Biochemist: A bulky tryptophan sits in a loop near the C-terminal end of our target, Repetin from Actinomycetes.

The target sequence is: MPRARRPFTAVATALAGVAAVALTTGAASPAAADGSGRPAAARTADEPSLTGTGKLARKPGDDVHFTFDAHGFLDKAHGTFRVSHRYGPKWSVSFNGRIDCLITGGKAAVATGVVTDSHVVDAPGMPKVRNLKGKRFGFTVLDEGREDRLGYSWALDGLPTKSVPKCLGSAPFETVEKGDYKVHHWLPRR

The starting minibinder, 65 residues long, is: QDIEYERLKILKQFLKQYKEFLDSIKDNGNDGGDDADERRIKPNEEFIDEFAEFVDDIEEELRRR

Computed backbone of the complex, before any changes:
């Protein structure tokens, strides 16, 4: 049972709920697919990546989605991320940004990104989520196939307010209800 | 200098720093005497183990070459 001392690790995140701007996913097309001459399969296997959308396992009415399209090694990584949370009929916050660090290993991934856009729909009695643009947040994924796990850097704080260093974040403590994340780790070439 | 070997060194250092970071999060959650929420602690261990196994596999692979 969570203790009352500082228990916003897990479920205070229910209030970090922030809702989707109309799926700006379409704007983040993977333009990096420039038709380089390498075999397609080898190209995918040679570069670390974290891709996919996951919906967290939460109660009905508490919809939280994390989407990643991240590629590259460490601080050379690039791509996009999006977070959306709707709580109830009127509260919503969403934000998206650019990936600036990615580390993968086996089924594990750590990514960070800097927020470029956000959309907040306030509701009475709910905290205001503000000042997101320009902050760096961290994410972790464990690609377990059947039951992916996800973590985010504001889990202990309850709200996304503090920036984190590149490639640091909480461990993946949330269960993904619909998990289609794919983690590709770096492999040395032969 | 082999770029792959340099990447392995970076991954090892990252793993060490990340373990320290995750330990600091556990300590912040443990004040009060009781065990931290097991749901938070177990994912930390699983994540670290997965990453460490990957680093070991890469190191072994490079040594065979």
């Amino acid at each position: 049972m969570p203790r009352a001392r500082r228990p916003f690790t897990a479920v205070a995140t229910a209030l970090a709920g922030v809702a989707a701007v109309a799926l700006t996913t379409g704007a983040a097309s993977p333009a990096a697919a420039d038709g380089s001459g390498r075999p397609a399969a080898a190209r995918t296997a040679d570069e670390p990546s974290l891709t996919g959308t996951g919906k967290l396992a939460r109660k009905p009415g508490d919809d939280v989605h994390f989407t990643f399209d991240a590629h590259g090694f460490l601080d050379k990584a690039h791509g996009t991320f999006r977070v959306s949370h709707r709580y109830g009929p009127k509260w919503s916050v969403s934000f998206n940004g650019r990936i600036d660090c990615l580390i993968t290993g086996g089924k594990a991934a750590v990514a960070t990104g800097v927020v470029t856009d956000s959309h907040v729909v306030d509701a009475p009695g709910m905290p205001k989520v503000r000042n997101l643009k320009g902050k760096r947040f961290g994410f972790t994924v464990l690609d377990e196939g059947r039951e992916d796990r996800l973590g985010y850097s504001w889990a202990l704080d309850g709200l996304p307010t503090k920036s984190v260093p590149k490639c640091l974040g909480s461990a993946p403590f949330e269960t993904v209800e619909k998990g289609d994340y794919k983690v590709h780790h770096w492999l040395p070439r032969r | 200098q082999d770029i792959e070997y340099e990447r392995l060194k970076i991954l090892k250092q990252f793993l060490k720093q990340y373990k320290e970071f995750l330990d600091s999060i556990k300590d912040n959650g443990n004040d009060g005497g009781d065990d931290a929420d097991e749901r938070r602690i177990k994912p930390n261990e699983e994540f670290i183990d997965e990453f460490a196994e990957f680093v070991d596999d890469i190191e072994e692979e490079l040594r065979r070459r």

Structural biologist: All structures here are computed, so every effect on binding is a prediction, not a measurement. The starting binder, our initial incumbent, has no reliable placement on the target.

Biochemist: What does E4K/G32F do?

Structural biologist: It ranks worse. It reverses a charge in the binder's first helix and puts an aromatic ring in its loop, but neither version docks convincingly, so contacts cannot explain the drop.

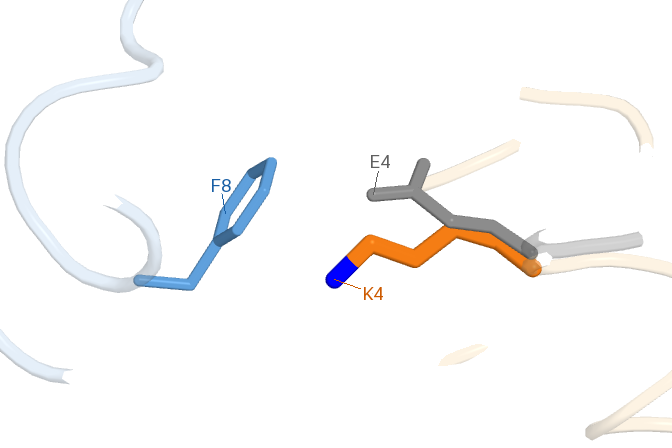
Close-up of E4K near target F8, with the old side chain gray, the new one orange and target residues blue. Each close-up shows one of several predicted models, with close polar atoms joined by dashes; the text counts only contacts that most of the models share.

Biochemist: And D31K/F54E?

Structural biologist: That also ranks worse. The loop gains a positive charge and the second helix trades a ring for an acid, still without a trustworthy pose to interpret.

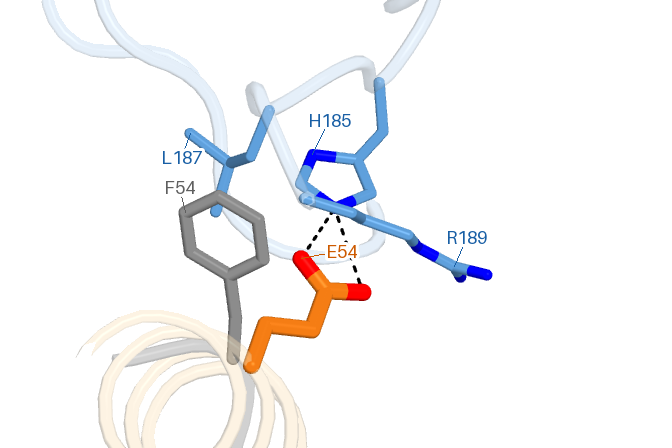
F54E beside target H185, L187 and R189.

Biochemist: What about Y18Q/F47M?

Structural biologist: This ranks better and becomes the incumbent. A credible pose appears, with binder M47, in the second helix, against target L142, while binder Q18, in the first, grazes target V11 and L15. Flexible methionine may fit where a rigid ring cannot, but the two mutations share the credit.

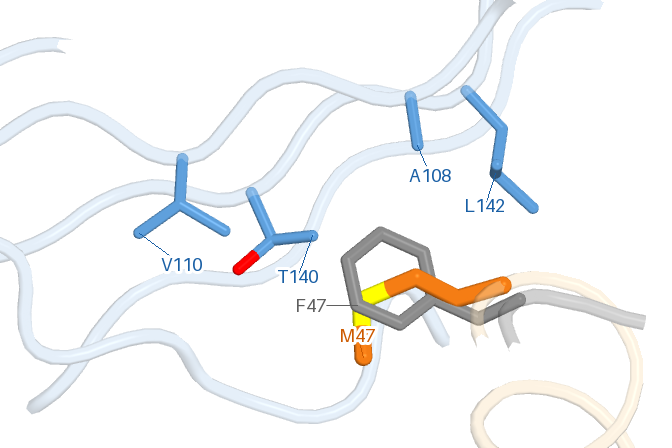
F47M among target A108, V110, T140 and L142.

Biochemist: How does Q18I/F51Q compare?

Structural biologist: It ranks far worse, and the pose becomes uncertain. The incumbent's F51 lies on the target strand at I103, T104 and G105. Polar glutamine probably covers that surface poorly, though replacing the lightly touching Q18 may matter too.

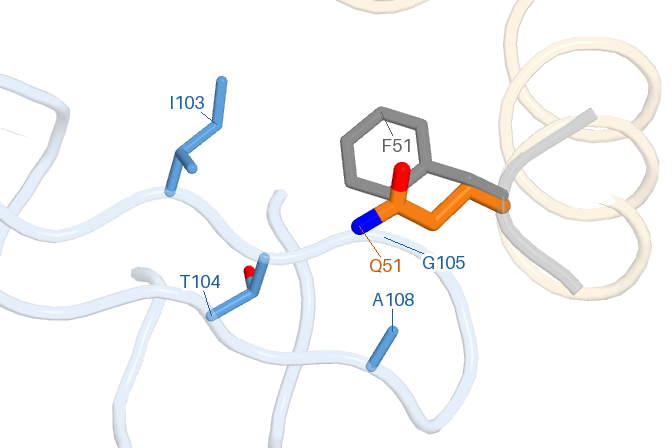
F51Q with target I103, T104, G105 and A108.

Biochemist: And D35L/F51Y?

Structural biologist: The pair ranks worse, with no dependable pose. Binder D35 has no lasting target contact to lose, so suspicion falls on F51Y. The surface around target I103 may have no place for a hydroxyl.

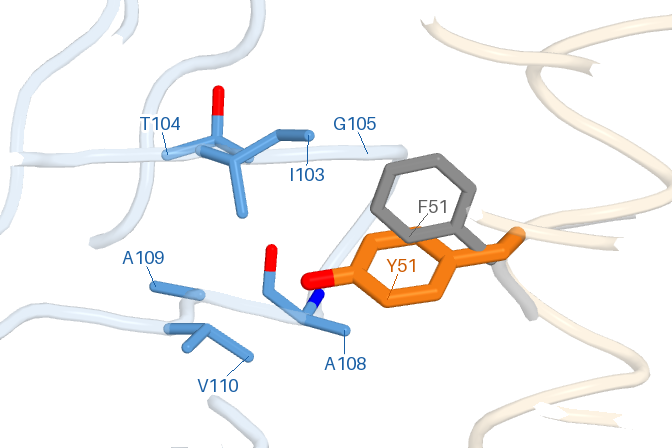
F51Y near target I103, T104, G105 and V110.

Biochemist: What happens with L11Y/Q17S?

Structural biologist: It ranks worse and no longer docks clearly. In the incumbent's first helix, L11 nestles against target I103 and W186, and Q17 against target L15 and V18. Tyrosine could be too bulky and serine too short.

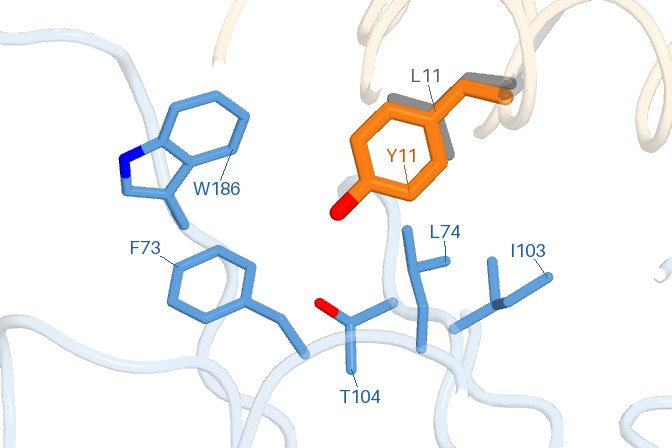
L11Y among target F73, L74, I103 and W186.

Biochemist: What about Q18M/M47F?

Structural biologist: Far worse is how that ranks. The pose dissolves, along with binder M47's contact to target L142 and Q18's light touch on target V11 and L15. That fits a preference for methionine at 47, glutamine at 18, or both.

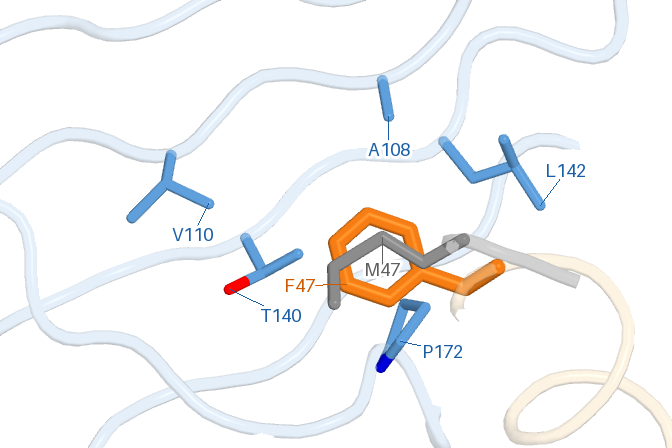
M47F among target A108, V110, T140, L142 and P172.

Biochemist: And R7I/P43E?

Structural biologist: This ranks far worse, with no settled pose. The incumbent's R7 lies against target F73 and W186, and its P43 against target P172 and F173. Isoleucine lacks arginine's reach and its charge, which suits aromatic faces, while glutamate brings an acid to a nonpolar patch. Either could be responsible.

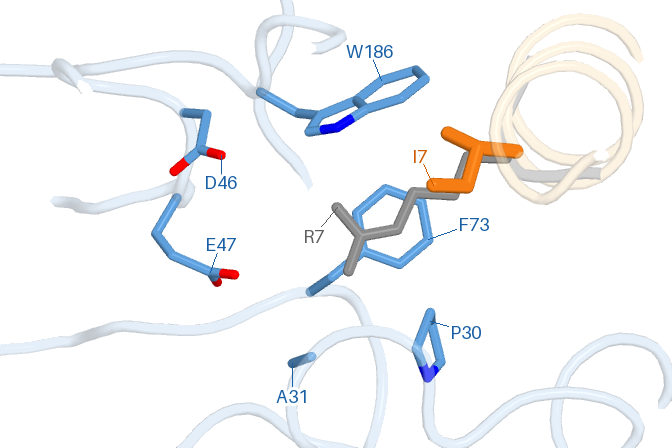
R7I near target E47, F73 and W186.

Biochemist: What does F21Y do alone?

Structural biologist: It ranks better, giving a new incumbent. This first-helix ring moves from target F8 and V11 to L15 as the pose shifts. Binder R40, P43 and M47 gain target L156, A171 and T140, respectively. Binder F14 loses target L15, and binder E46 moves away from the like-charged target E144. The benefit may come from this repositioning, since no hydrogen bond to the target appears for the hydroxyl.

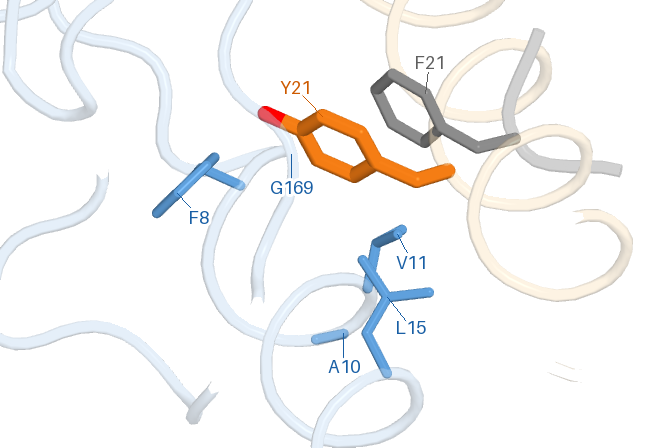
F21Y near target F8, V11 and L15.

Biochemist: And N28G/P43A?

Structural biologist: It ranks better and takes over as incumbent. Binder position 28 has no steady contact either way. A43 keeps target P172 but gives up proline's contacts with A171 and F173. The pose shifts, with binder L8 reaching target W186, and binder L11 and F14 trading target I103 and V110 for L74. Alanine may suit the second helix better than proline, though its effect is not isolated.

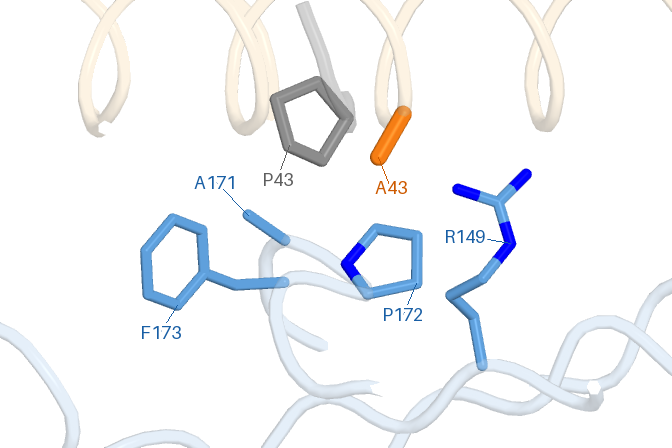
P43A beside target A171, P172 and F173.

Biochemist: How about F54Q/R65Y?

Structural biologist: The design ranks far worse and cannot be placed reliably. The incumbent's F54 rests on target G105, H185 and W186, while its terminal R65 hydrogen-bonds to the backbone of target P188 and R189 and lies against R190. Losing either the ring's packing or those bonds could be costly.

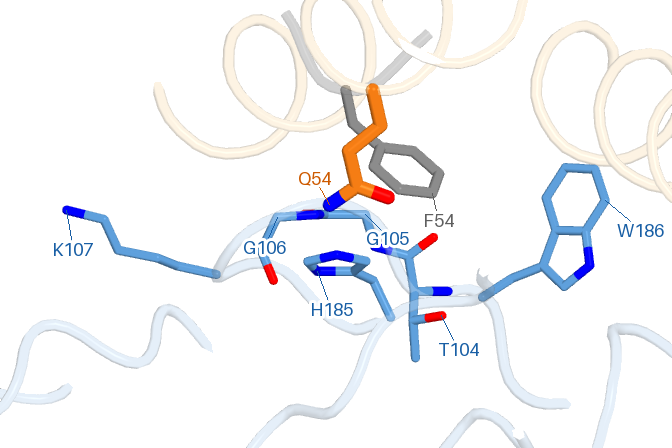
F54Q near target G105, G106, H185 and W186.

Biochemist: And N44E/L62V?

Structural biologist: That ranks better, so both mutations carry forward. In the second helix, N44's packing on target A171 becomes E44's glancing contact with S170, A171 and P172. L62's packing on target P188 becomes V62's light touch on W186 and P188. These looser contacts do not explain the gain, but the shifted pose might. Binder E4 reaches target W186 and binder I10 and L11 reach target F73, while the recent L8 and target L74 gains are lost.

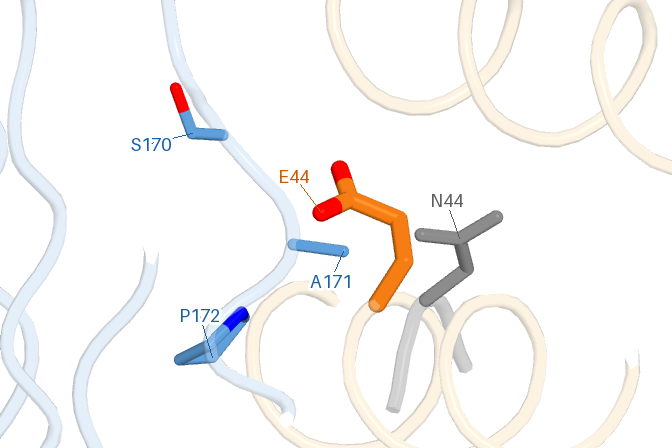
N44E beside target S170, A171 and P172.

Biochemist: What about R40A/E44Q?

Structural biologist: It ranks far worse. Binder R40 spans target L156, A171 and F173, whereas alanine only brushes A171, and position 44 remains peripheral. The pose shifts, breaking binder D34's salt bridge to target R5, although binder E4 gains a hydrogen bond to the backbone of target R189. Losing arginine's long side chain is the likelier cause.

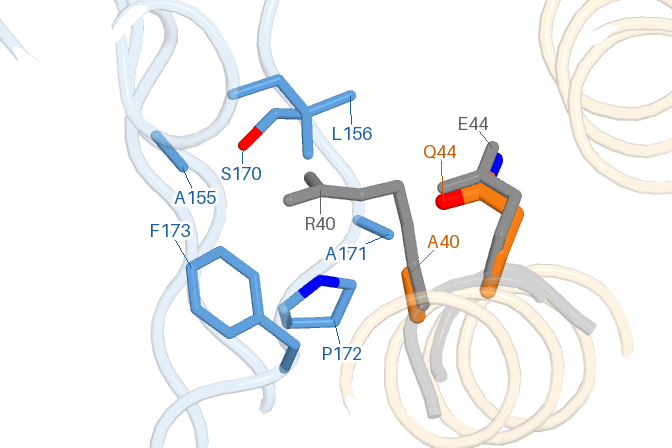
R40A/E44Q with target L156, S170, A171, P172 and F173.

Biochemist: And F51W/F54Q?

Structural biologist: Again the design ranks far worse, with no clear pose. The incumbent's two phenylalanines cover target I103 through G106, plus H185. Glycines leave backbone exposed for a flat ring to lie on. Tryptophan may be too large at 51, and glutamine too polar at 54.

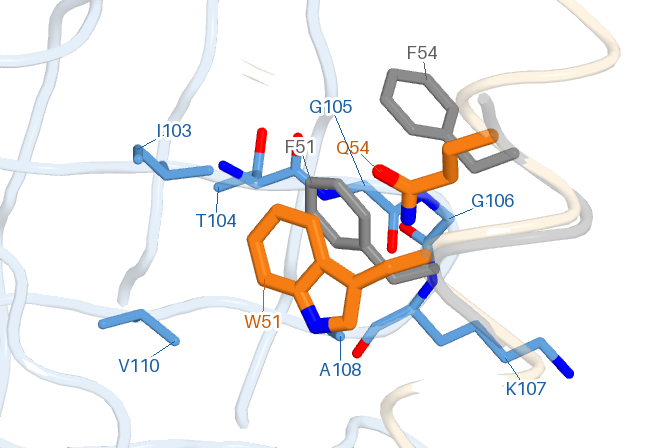
F51W/F54Q along target I103, T104, G105 and G106.

Biochemist: What does E50H do?

Structural biologist: On its own, it ranks far worse. Histidine keeps the packing on target K107 and L142, but exchanges glutamate's hydrogen bond to the K107 backbone for one to target E144. Binder D34 also loses its salt bridge with target R5. The backbone bond, or an acid beside that lysine, seems worth more than the replacement.

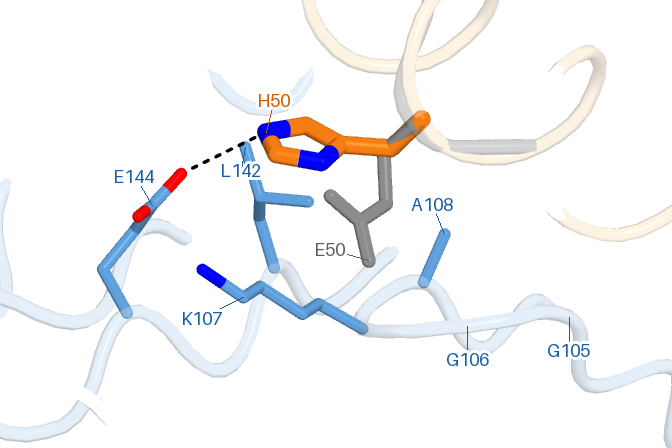
E50H near target K107, L142 and E144.

Biochemist: And I10L/Q17G?

Structural biologist: This ranks far worse and adopts a different pose. Binder position 10 keeps target L74 but loses F73. Glycine at binder position 17 gives up glutamine's packing on target V18 and its hydrogen bond to the backbone of target G17, and may also loosen the helix.

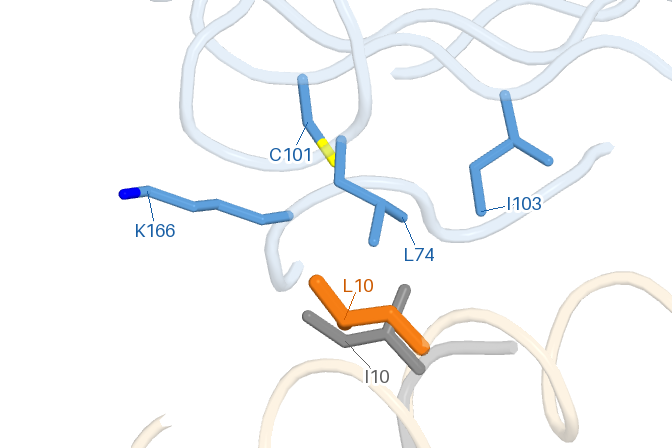
I10L near target L74, C101 and I103.

Biochemist: Which design is best overall?

Structural biologist: The incumbent carrying Y18Q/F21Y/N28G/P43A/N44E/F47M/L62V. It ranks far better than the start, and its predicted interface is confident.

Its sequence is: QDIEYERLKILKQFLKQQKEYLDSIKDGGNDGGDDADERRIKAEEEMIDEFAEFVDDIEEEVRRR

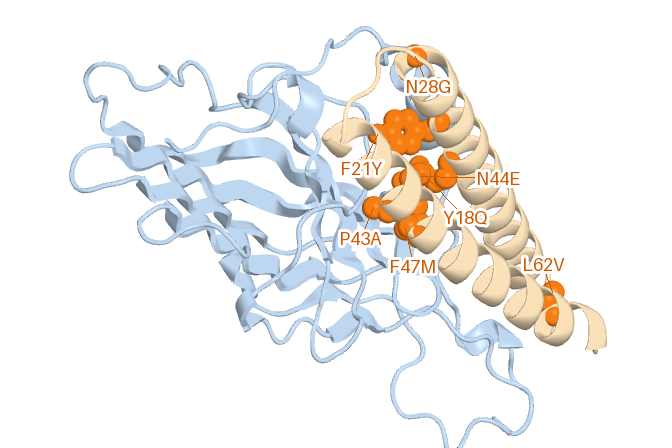
The final complex, with the target pale blue, the binder pale orange and side chains that differ from the start as orange spheres.

Biochemist: So what does this target want from a binder?

Structural biologist: The predictions favor nonpolar packing from both helices, edged with polar contacts, though most mutations come in pairs, which limits what we can say about single positions.

On the second helix, they favor F51 and F54 over the target's I103 to G106 stretch, flexible M47 against target A108 and P172, and small A43 against target P172 and F173. Long R40 reaches target L156, and I58 meets target W186 through P188.

On the first helix, binder R7, I10 and L11 gather around target F73, with R7 and L11 also on W186 and R7 forming a salt bridge to target E47. Binder F14 covers target I103 and V110, Q17 bonds to target backbone, and Y21 lies on target V11.

At the edges, binder E50 bonds to the target's K107 backbone, while binder D34, E46 and E61 pair with target R5, R149 and R190. Like charges remain between binder E46 and target E144, and between binder R64 and target R190.

The predictions argue most directly against histidine at binder position 50. They also disfavor designs that replace the phenylalanines at 51 or 54, put a ring at 11 or 47, or shorten the side chains at 7, 17 or 40.